# A nanobody against the strand, loop and helix of a DUF1659 protein

The surface that this nanobody covered on its target, a DUF1659 domain-containing protein from Selenomonas ruminantium AB3002, comprised a short stretch of strand, the loop that followed it and one face of a helix. All structures and binding changes described here were computational predictions, not observations.

Target sequence: MAAVANGSTTELKLMVENGIGKSGQPLYATRSISGISPALTDDDAYDIGKDLASLQSHTLGSVKRINAYTLIEA

Starting nanobody: QVQLVESGGGLVQAGGSLRLSCAASGNIYSILGVGWYRQTPGSQRELVATILYEDGKYAGNTNYVDSVKGRFTISGDNAKNTVYLQMSSLKPEDTAVYYCNLRGFSGSSGSYYNYWGQGTQVTVSS

Predicted complex (target, then binder):
């Protein structure tokens, strides 16, 4: 009995700098986007983060990619 | 499958006003934001204004190129999924083809798309 993946989901968490804290540290706003195509490359995911940052004229902090798989019997 | 329909361009006298519209239709899942760009003959396409889409609405996070600040206003109508560029105090140097750009994800595939309209001509005569 072998298990196989039956579909996958991709979520991005895009962190963009949004202000300066009291100790001089950058503050971040996080935007989460779910239901993204699993075919998305890491390069493209990072470019999406850059697009979000540029739309706000803010600095990109980080891009996190979360993939999840449903496992089923083959 | 996403379409952007631009309207509102035309010929106007210097000092006049126009309002451009960019109506989005189709299966759009998640919008990052909308921008207006313009291109004059012999120049590269220039960003004019942007507005973010957040929490199911066009938010007040807007940005403008310096040459239009105080004269142009970008805004959104969430119910119509339409973004406007209100242009006032128009100058001959504002003459260009204006393009609407929507960055978002398809509802059918979840793929990231950078959608462009066909452009609308704005001509400001002296």
């Amino acid at each position: 009995m072998a298990a196989v993946a039956n579909g996958s989901t991709t979520e991005l968490k895009l962190m963009v700098e949004n202000g300066i804290g009291k100790s001089g540290q950058p503050l971040y706003a996080t935007r989460s986007i779910s239901g993204i195509s699993p075919a998305l490359t890491d390069d493209d995911a990072y470019d999406i983060g850059k697009d979000l940052a540029s739309l706000q004229s803010h600095t990109l902090g980080s891009v996190k990619r979360i993939n999840a798989y449903t496992l089923i019997e083959a | 499958q996403v379409q952007l329909v631009e309207s509102g361009g035309g010929l106007v006298q210097a000092g006049g006003s126009l309002r451009l519209s960019c109506a989005a239709s189709g299966n759009i899942y998640s919008i990052l934001g909308v921008g207006w760009y313009r291109q004059t003959p012999g120049s590269q396409r220039e960003l004019v204004a942007t507005i973010l889409y957040e929490d199911g609405k066009y938010a007040g996070n807007t940005n403008y190129v310096d040459s239009v600040k105080g004269r142009f206003t970008i805004s959104g109508d969430n119910a119509k999924n339409t973004v406007y560029l209100q242009m006032s105090s128009l100058k001959p140097e504002d003459t260009a083809v204006y393009y609407c750009n929507l960055r978002g994800f398809s509802g059918s595939s979840g793929s990231y798309y950078n959608y462009w309209g066909q452009g609308t001509q704005v001509t400001v005569s002296s």

Residues were numbered sequentially along each chain, not by an antibody scheme. On the target, the strand contributed Arg31 to Ile33, the loop Ser34 to Leu40, and the helix Ile48, Asp51, Leu52, Leu55 and Gln56. Each design was made from the template, the best design up to that point, which at first was the starting nanobody.

## CDR1 beside the strand and loop

The first design combined I31E in CDR1 with S111T in CDR3, and predicted binding was essentially unchanged. The binder's Glu31 kept the hydrogen bond that Ile31 had made to the target's Arg31, presumably because it came from the binder's backbone. Neither serine nor threonine at binder position 111 made lasting contact, and the edits were not kept.

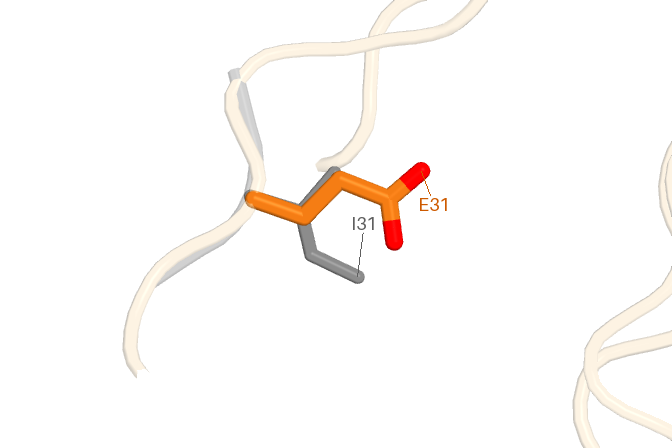
The I31E edit, with no target residue near enough to draw, shows the old side chain in gray and the new in orange, blue being reserved for the target in close-ups. Throughout, dashed lines are the polar contacts of just the one model drawn; a bond that most other predictions lack is treated as absent in the text.

The edit Y29D, also in CDR1, was predicted to diminish binding. The binder's Tyr29 had only brushed Ser34 and Gly35 in the target's loop, yet with aspartate the nanobody could not be placed reliably. A charge may have been costly to shield from water there, though such light contacts left the cause uncertain.

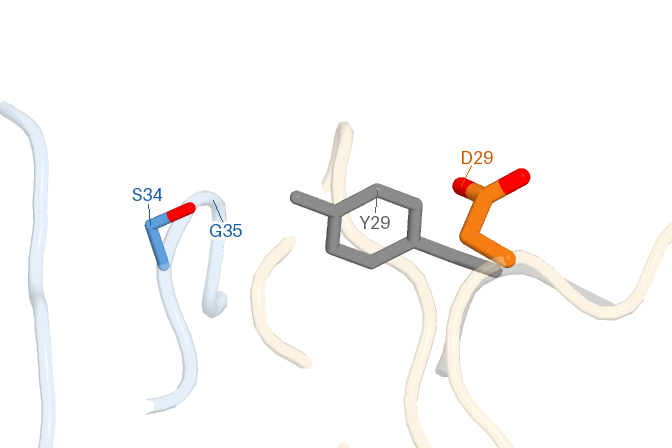
Y29D is laid onto the earlier design's pose, beside the target's Ser34 and Gly35.

With Y29L and I31W, the modelled interface held about level. Neither new residue engaged the target steadily, and the binder's Phe105 stopped packing on the target's Ile33. In apparent compensation, the binder's Ser30 packed on the target's Gly35 and hydrogen-bonded to its backbone, while the backbone of framework Asn61 bonded to the target's Gln56. The template stayed as it was.

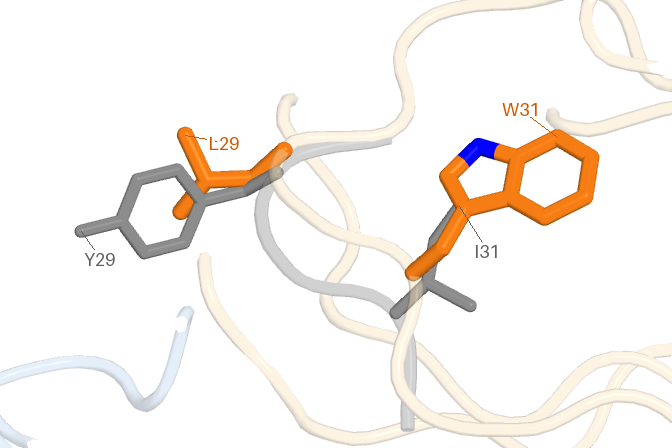
Y29L and I31W appear with the old binder laid onto the new pose and no target residue within drawing range.

## CDR3 between the loop and helix

A design carrying L32I, E54M and F105Y, one edit in each CDR, was predicted to bind more weakly. The binder's Phe105 had rested on the target's Ile33, Ile36 and Ile48, while its Leu32 had grazed both strand and helix, and its Glu54 the target's Arg31. No dependable pose emerged. A tyrosine hydroxyl may have suited the isoleucines poorly, but either other edit could have been responsible.

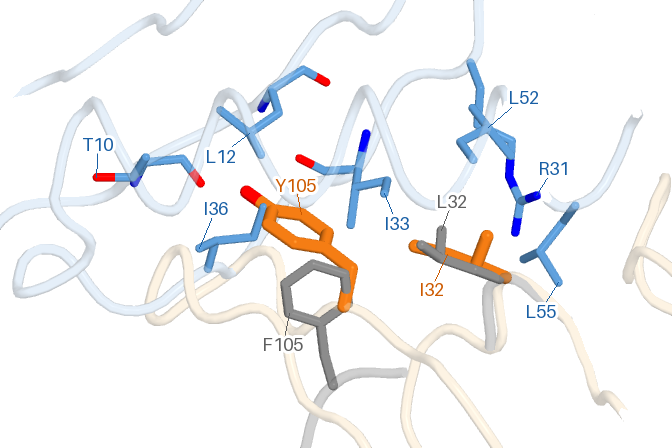
F105Y and L32I are laid onto the earlier pose, among target residues including Ile33, Ile36, Leu52 and Leu55.

Together, E54A in CDR2 and R103H and S109G in CDR3 were predicted to boost binding. The binder's Ala54 packed on the target's Arg31, and its Gly109 made a backbone hydrogen bond to the target's Ser37, which serine had only skimmed. Glycine's flexibility may have allowed that approach. The binder's His103 still packed on the target's Leu55 but lacked arginine's packing and salt bridge with Asp51, so not every edit necessarily helped.

Elsewhere, the binder's Ser30 gained packing and a hydrogen bond at the target's Gly35, and the binder's Leu52 took over from Phe105 against the target's Ile33. This design became the template.

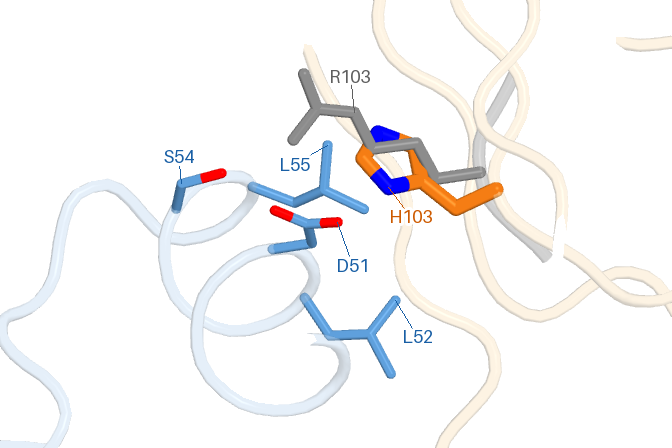
R103H is shown with the target's Asp51, Leu52, Ser54 and Leu55.

## The face of the helix

When G33N and G35S in CDR1 were combined with Y53V in CDR2, the modelled interface deteriorated sharply. In the template, the binder's Gly33 had lightly touched the target's Leu55, and its Tyr53 the target's Ile33, while binder position 35 had made no stable contact. Asparagine might have crowded the helix, but with three edits and no trustworthy pose, that remained conjecture.

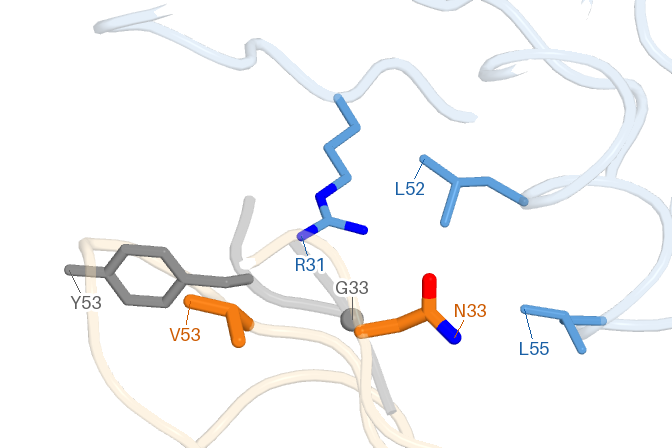
G33N and Y53V are shown with the target's Arg31, Leu52 and Leu55.

The edit G33A was predicted to stabilize the complex. Where glycine had grazed only the target's Leu55, the binder's Ala33 also reached the target's Leu52, and the binder's Thr50 gained a hydrogen bond to the target's Gln56. The added methyl group probably filled a small gap beside the two leucines or steadied the binder's backbone. The edit was carried forward.

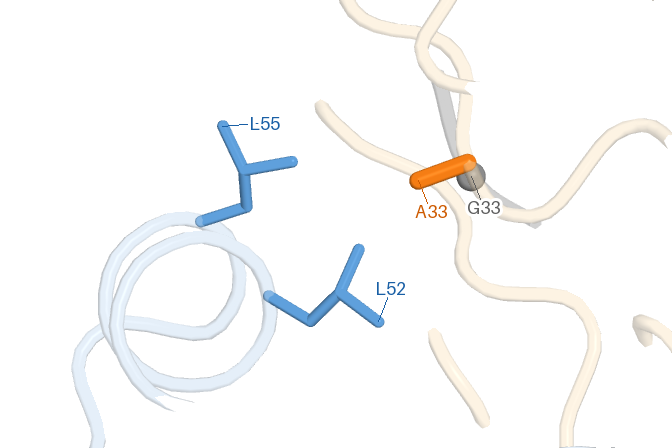
G33A is shown beside the target's Leu52 and Leu55.

A design with Y53R and the reversion H103R was predicted to bind more tightly. The binder's Arg103 kept the contact with the target's Leu55 and recovered its packing and salt bridge with Asp51. Arginine seemed suited to this spot, offering a hydrocarbon stem to the leucine and a charged tip to the aspartate, although its effect was not isolated. The binder's Arg53 brushed the target's Ser32 as well as the Ile33 that tyrosine had touched.

The binder's Leu32 also replaced its Leu52 in packing on the target's Ile33. Its Ala54 ceased packing on the target's Arg31, and its Asp55 side chain lost a hydrogen bond to the backbone of the target's Ser32. Both edits entered the template.

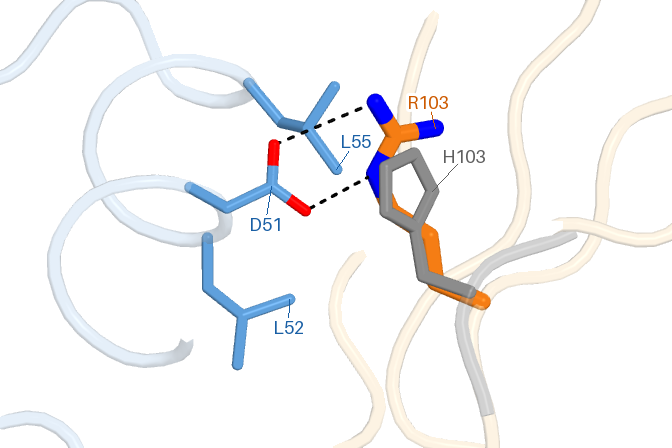
H103R is shown with the target's Asp51, Leu52 and Leu55.

The pair A54K and Y112I was predicted to destabilize the complex. Tyr112 in CDR3 had packed on the target's Ile48 and Asp51 and hydrogen-bonded to the latter. Isoleucine kept none of this, and the binder's Lys54 lost alanine's light touch on the strand. The binder's Tyr113 took over the Ile48 packing and Asp51 bond, suggesting that the site favored a tyrosine, but other contacts shifted, and its Thr50 lost the bond to the target's Gln56.

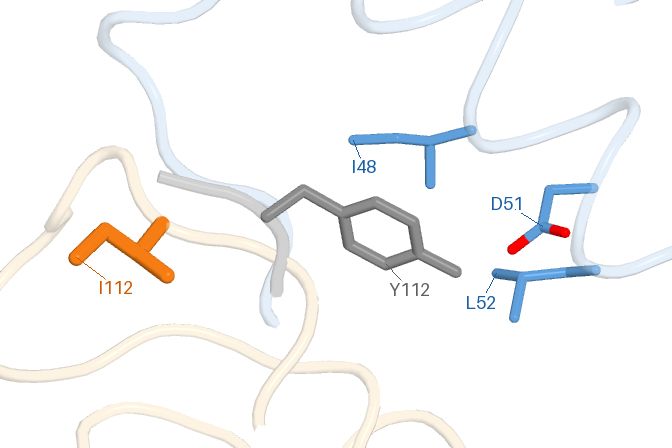
Y112I is shown with the target's Ile48, Asp51 and Leu52.

## Around the target's loop

With G56L in CDR2, the modelled interface deteriorated greatly. The binder's Gly56 had scarcely met the target's Ser34, and the leucine variant found no convincing pose. So faint a contact did not explain the result, but glycine may have permitted a backbone turn or close approach that leucine could not.

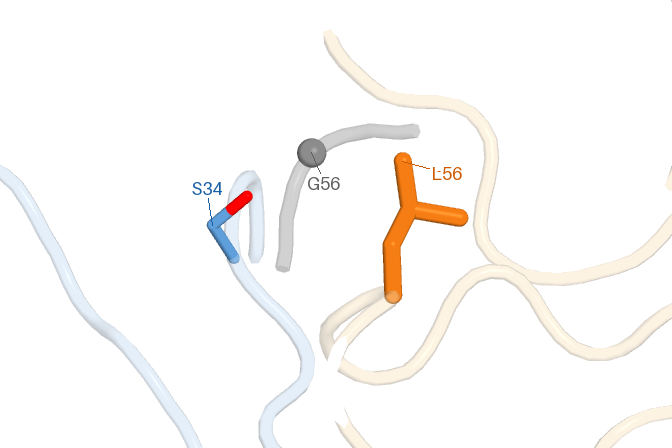
G56L is laid onto the earlier pose, next to the target's Ser34.

The edits S30A in CDR1 and Y112R in CDR3 were predicted to diminish binding. The binder's Ala30 still packed on the target's Gly35 but had no hydroxyl to bond to its backbone. Its Arg112 made no lasting contact, despite a charge complementary to the target's Asp51, and its Tyr113 again stepped in on the helix. The bond from the binder's Gly109 to the target's Ser37 also disappeared.

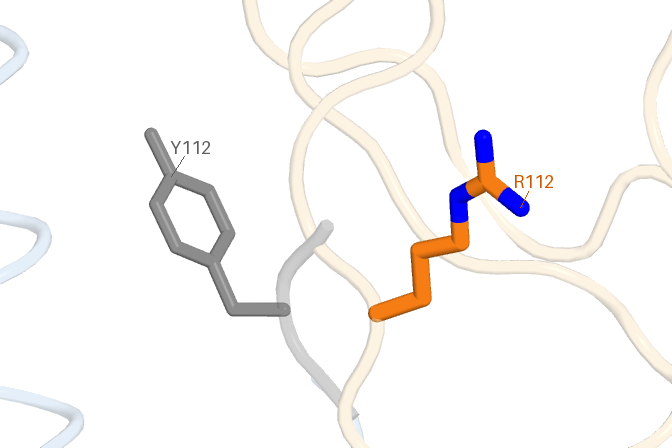
Y112R appears with the old binder laid onto the new pose and no target residue close enough to draw.

A design combining Y29L with G110L in CDR3 was predicted to bind more weakly. The binder's Tyr29 by now packed on the target's Gly35, which leucine only grazed. The binder's Leu110 made a backbone hydrogen bond to the target's Ser37, where glycine had barely reached, but its Gly109 lost the equivalent bond. Since Y29L had appeared earlier without net cost, either tyrosine mattered more in this template or leucine was unwelcome at position 110.

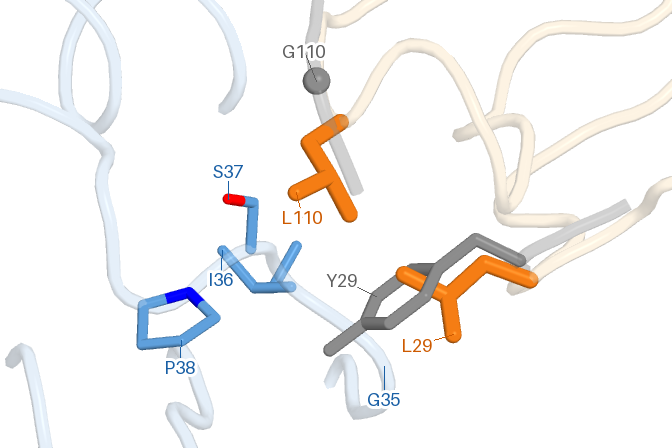
Y29L and G110L are shown with the target's Gly35, Ile36, Ser37 and Pro38.

The combination of A54F, F105V and G110Y was predicted to destabilize the complex. Both new rings found packing where there had been only light contact, the binder's Phe54 on the target's Arg31 and Ile33, and its Tyr110 on the target's Ser37 and Ala39. However, the binder's Phe105 had packed on the target's Ile36, Ser37, Leu40 and Ile48, and valine merely skimmed the hydrophobic members of that group. Amid other gains and losses, the added packing apparently could not make up for the missing ring.

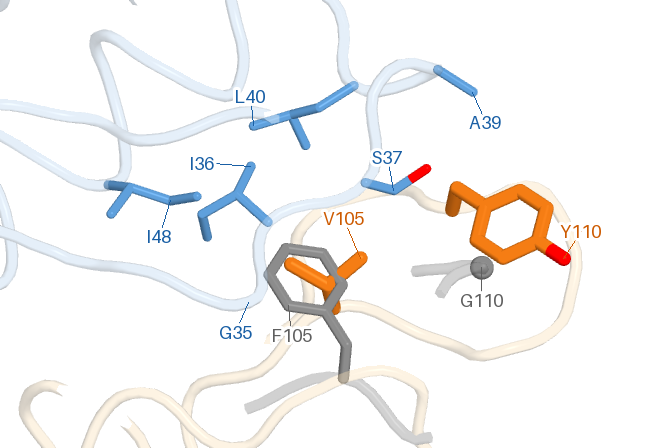
F105V and G110Y are shown with target residues including Ile36, Ser37, Ala39, Leu40 and Ile48.

## CDR2 and its neighbors across the site

Three adjacent CDR2 edits, T50D, I51Y and L52P, were predicted to diminish binding severely. The binder's Thr50 had packed on the target's Leu55 and hydrogen-bonded to both that residue's backbone and Gln56. The binder's Leu52 had packed on the target's Leu52 and Gln56, while its Ile51 hardly participated. The variant could not be placed with confidence. Aspartate normally cannot donate a hydrogen bond as threonine does, and proline may have distorted the backbone.

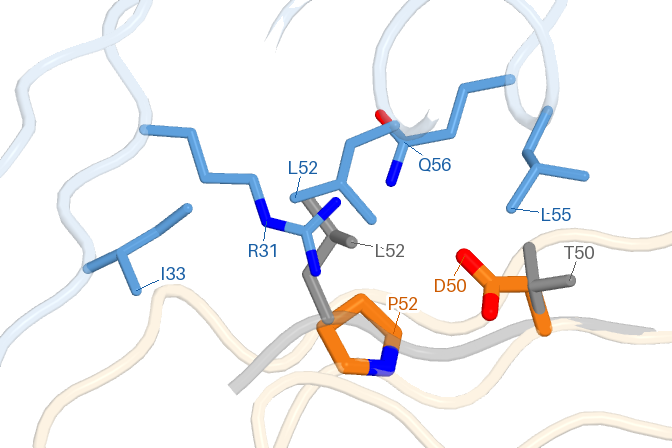
T50D and L52P are shown with the target's Arg31, Ile33, Leu52, Leu55 and Gln56.

A design with S30T, A33E and D55T was predicted to bind far more weakly. The binder's Ser30 had hydrogen-bonded to the target's Gly35, and its Asp55 had paired backbone to backbone with the target's Ser32. No reliable pose showed what became of these bonds. One plausible cause was the large, charged glutamate replacing the binder's Ala33 beside the target's Leu52 and Leu55.

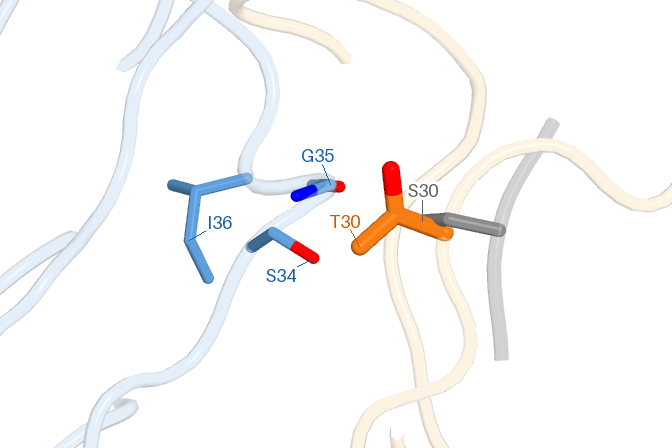
S30T is laid onto the earlier pose, beside the target's Ser34, Gly35 and Ile36.

With I51S, R103M and F105L, the modelled interface deteriorated. The binder's Met103 packed on the target's Leu52 and Leu55 but offered Asp51 no salt bridge, and its Leu105 retained only the target's Ile36 among phenylalanine's partners. The binder's Ser51 remained marginal, while its Thr50 and Asp55 lost their bonds to the target's backbone. Hydrophobic character alone seemed insufficient in CDR3, although the edits were not separated.

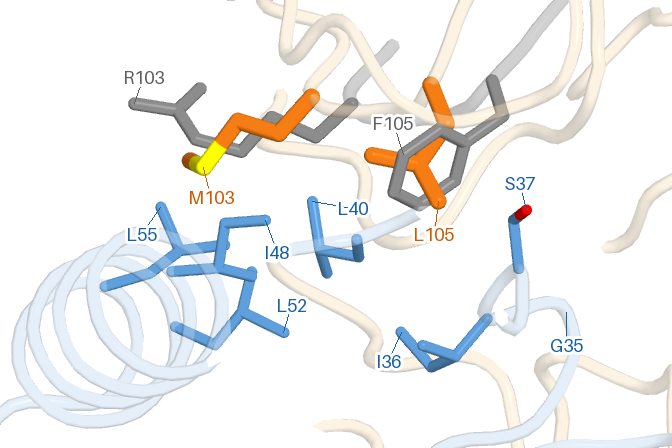
F105L and R103M are shown with target residues including Ile36, Leu40, Ile48, Leu52 and Leu55.

The edits I51T, R103V and Y112H were predicted to destabilize the complex greatly. Besides altering a faint contact with the target's Gln56, they replaced both side chains that had bonded to its Asp51, and no credible pose remained. Valine could not form a salt bridge, and histidine probably lacked tyrosine's reach.

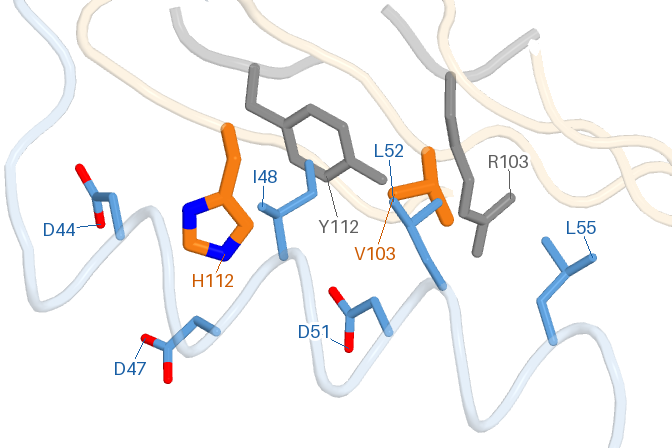
Y112H and R103V are shown with target residues including Asp47, Ile48, Asp51 and Leu55.

The design bearing T50F was predicted to bind much more weakly. The binder's Phe50 still packed on the target's Leu55, but threonine's hydrogen bonds to the Leu55 backbone and to Gln56 were gone. Because the edit stood alone, it suggested that this end of the helix needed threonine's hydroxyl, its small size, or both.

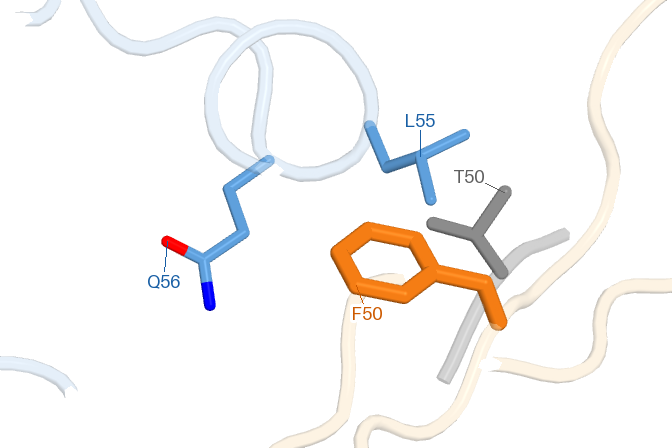
T50F is shown with the target's Leu55 and Gln56.

## The interface as a whole

The best design was the template established by Y53R and H103R, which differed from the start by G33A, Y53R, E54A and S109G. It was predicted to bind far more tightly than the starting nanobody, although its interface was modelled with only moderate confidence.

Best design: QVQLVESGGGLVQAGGSLRLSCAASGNIYSILAVGWYRQTPGSQRELVATILRADGKYAGNTNYVDSVKGRFTISGDNAKNTVYLQMSSLKPEDTAVYYCNLRGFSGSGGSYYNYWGQGTQVTVSS

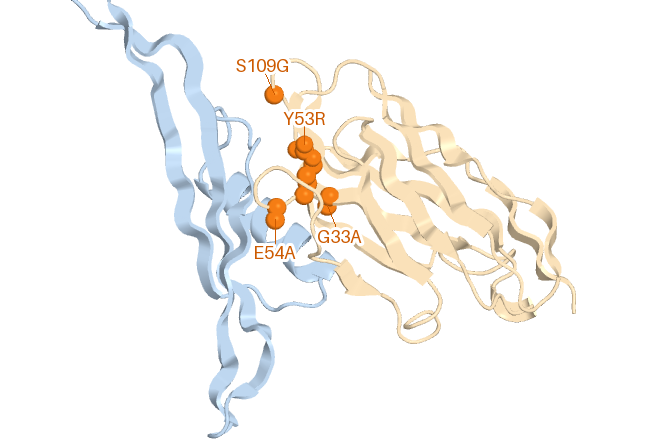
The whole final complex shows the target in pale blue and the binder in pale orange, with side chains that differ from the start as orange spheres.

Along the target's helix, the predictions favored side chains that combined packing with polar bonds. The binder's Thr50 served the target's Leu55 and Gln56, supported by the binder's Leu52 and framework Asn61 to Asn63. The binder's Arg103 and Tyr112 both bonded to the target's Asp51 while covering its Leu55 and Ile48, respectively. Alanine was preferred to glycine at binder position 33.

Toward the loop and strand, the predictions favored a large nonpolar ring at binder position 105 against the target's Ile36, Leu40 and Ile48, together with leucine at binder position 32. The binder's Tyr29, Ser30 and Gly109 held the loop at the target's Gly35 and Ser37. Most of these preferences, like the case for the binder's Arg53 and Ala54, rested on edits made in groups.

The clearest things to avoid in the binder were aspartate at position 29, a bulky ring at 50 and leucine in place of Gly56. More tentatively, the predictions disfavored larger polar residues at 33 and replacements for Phe105 or Tyr112, and they favored small adjustments of fit over added bulk.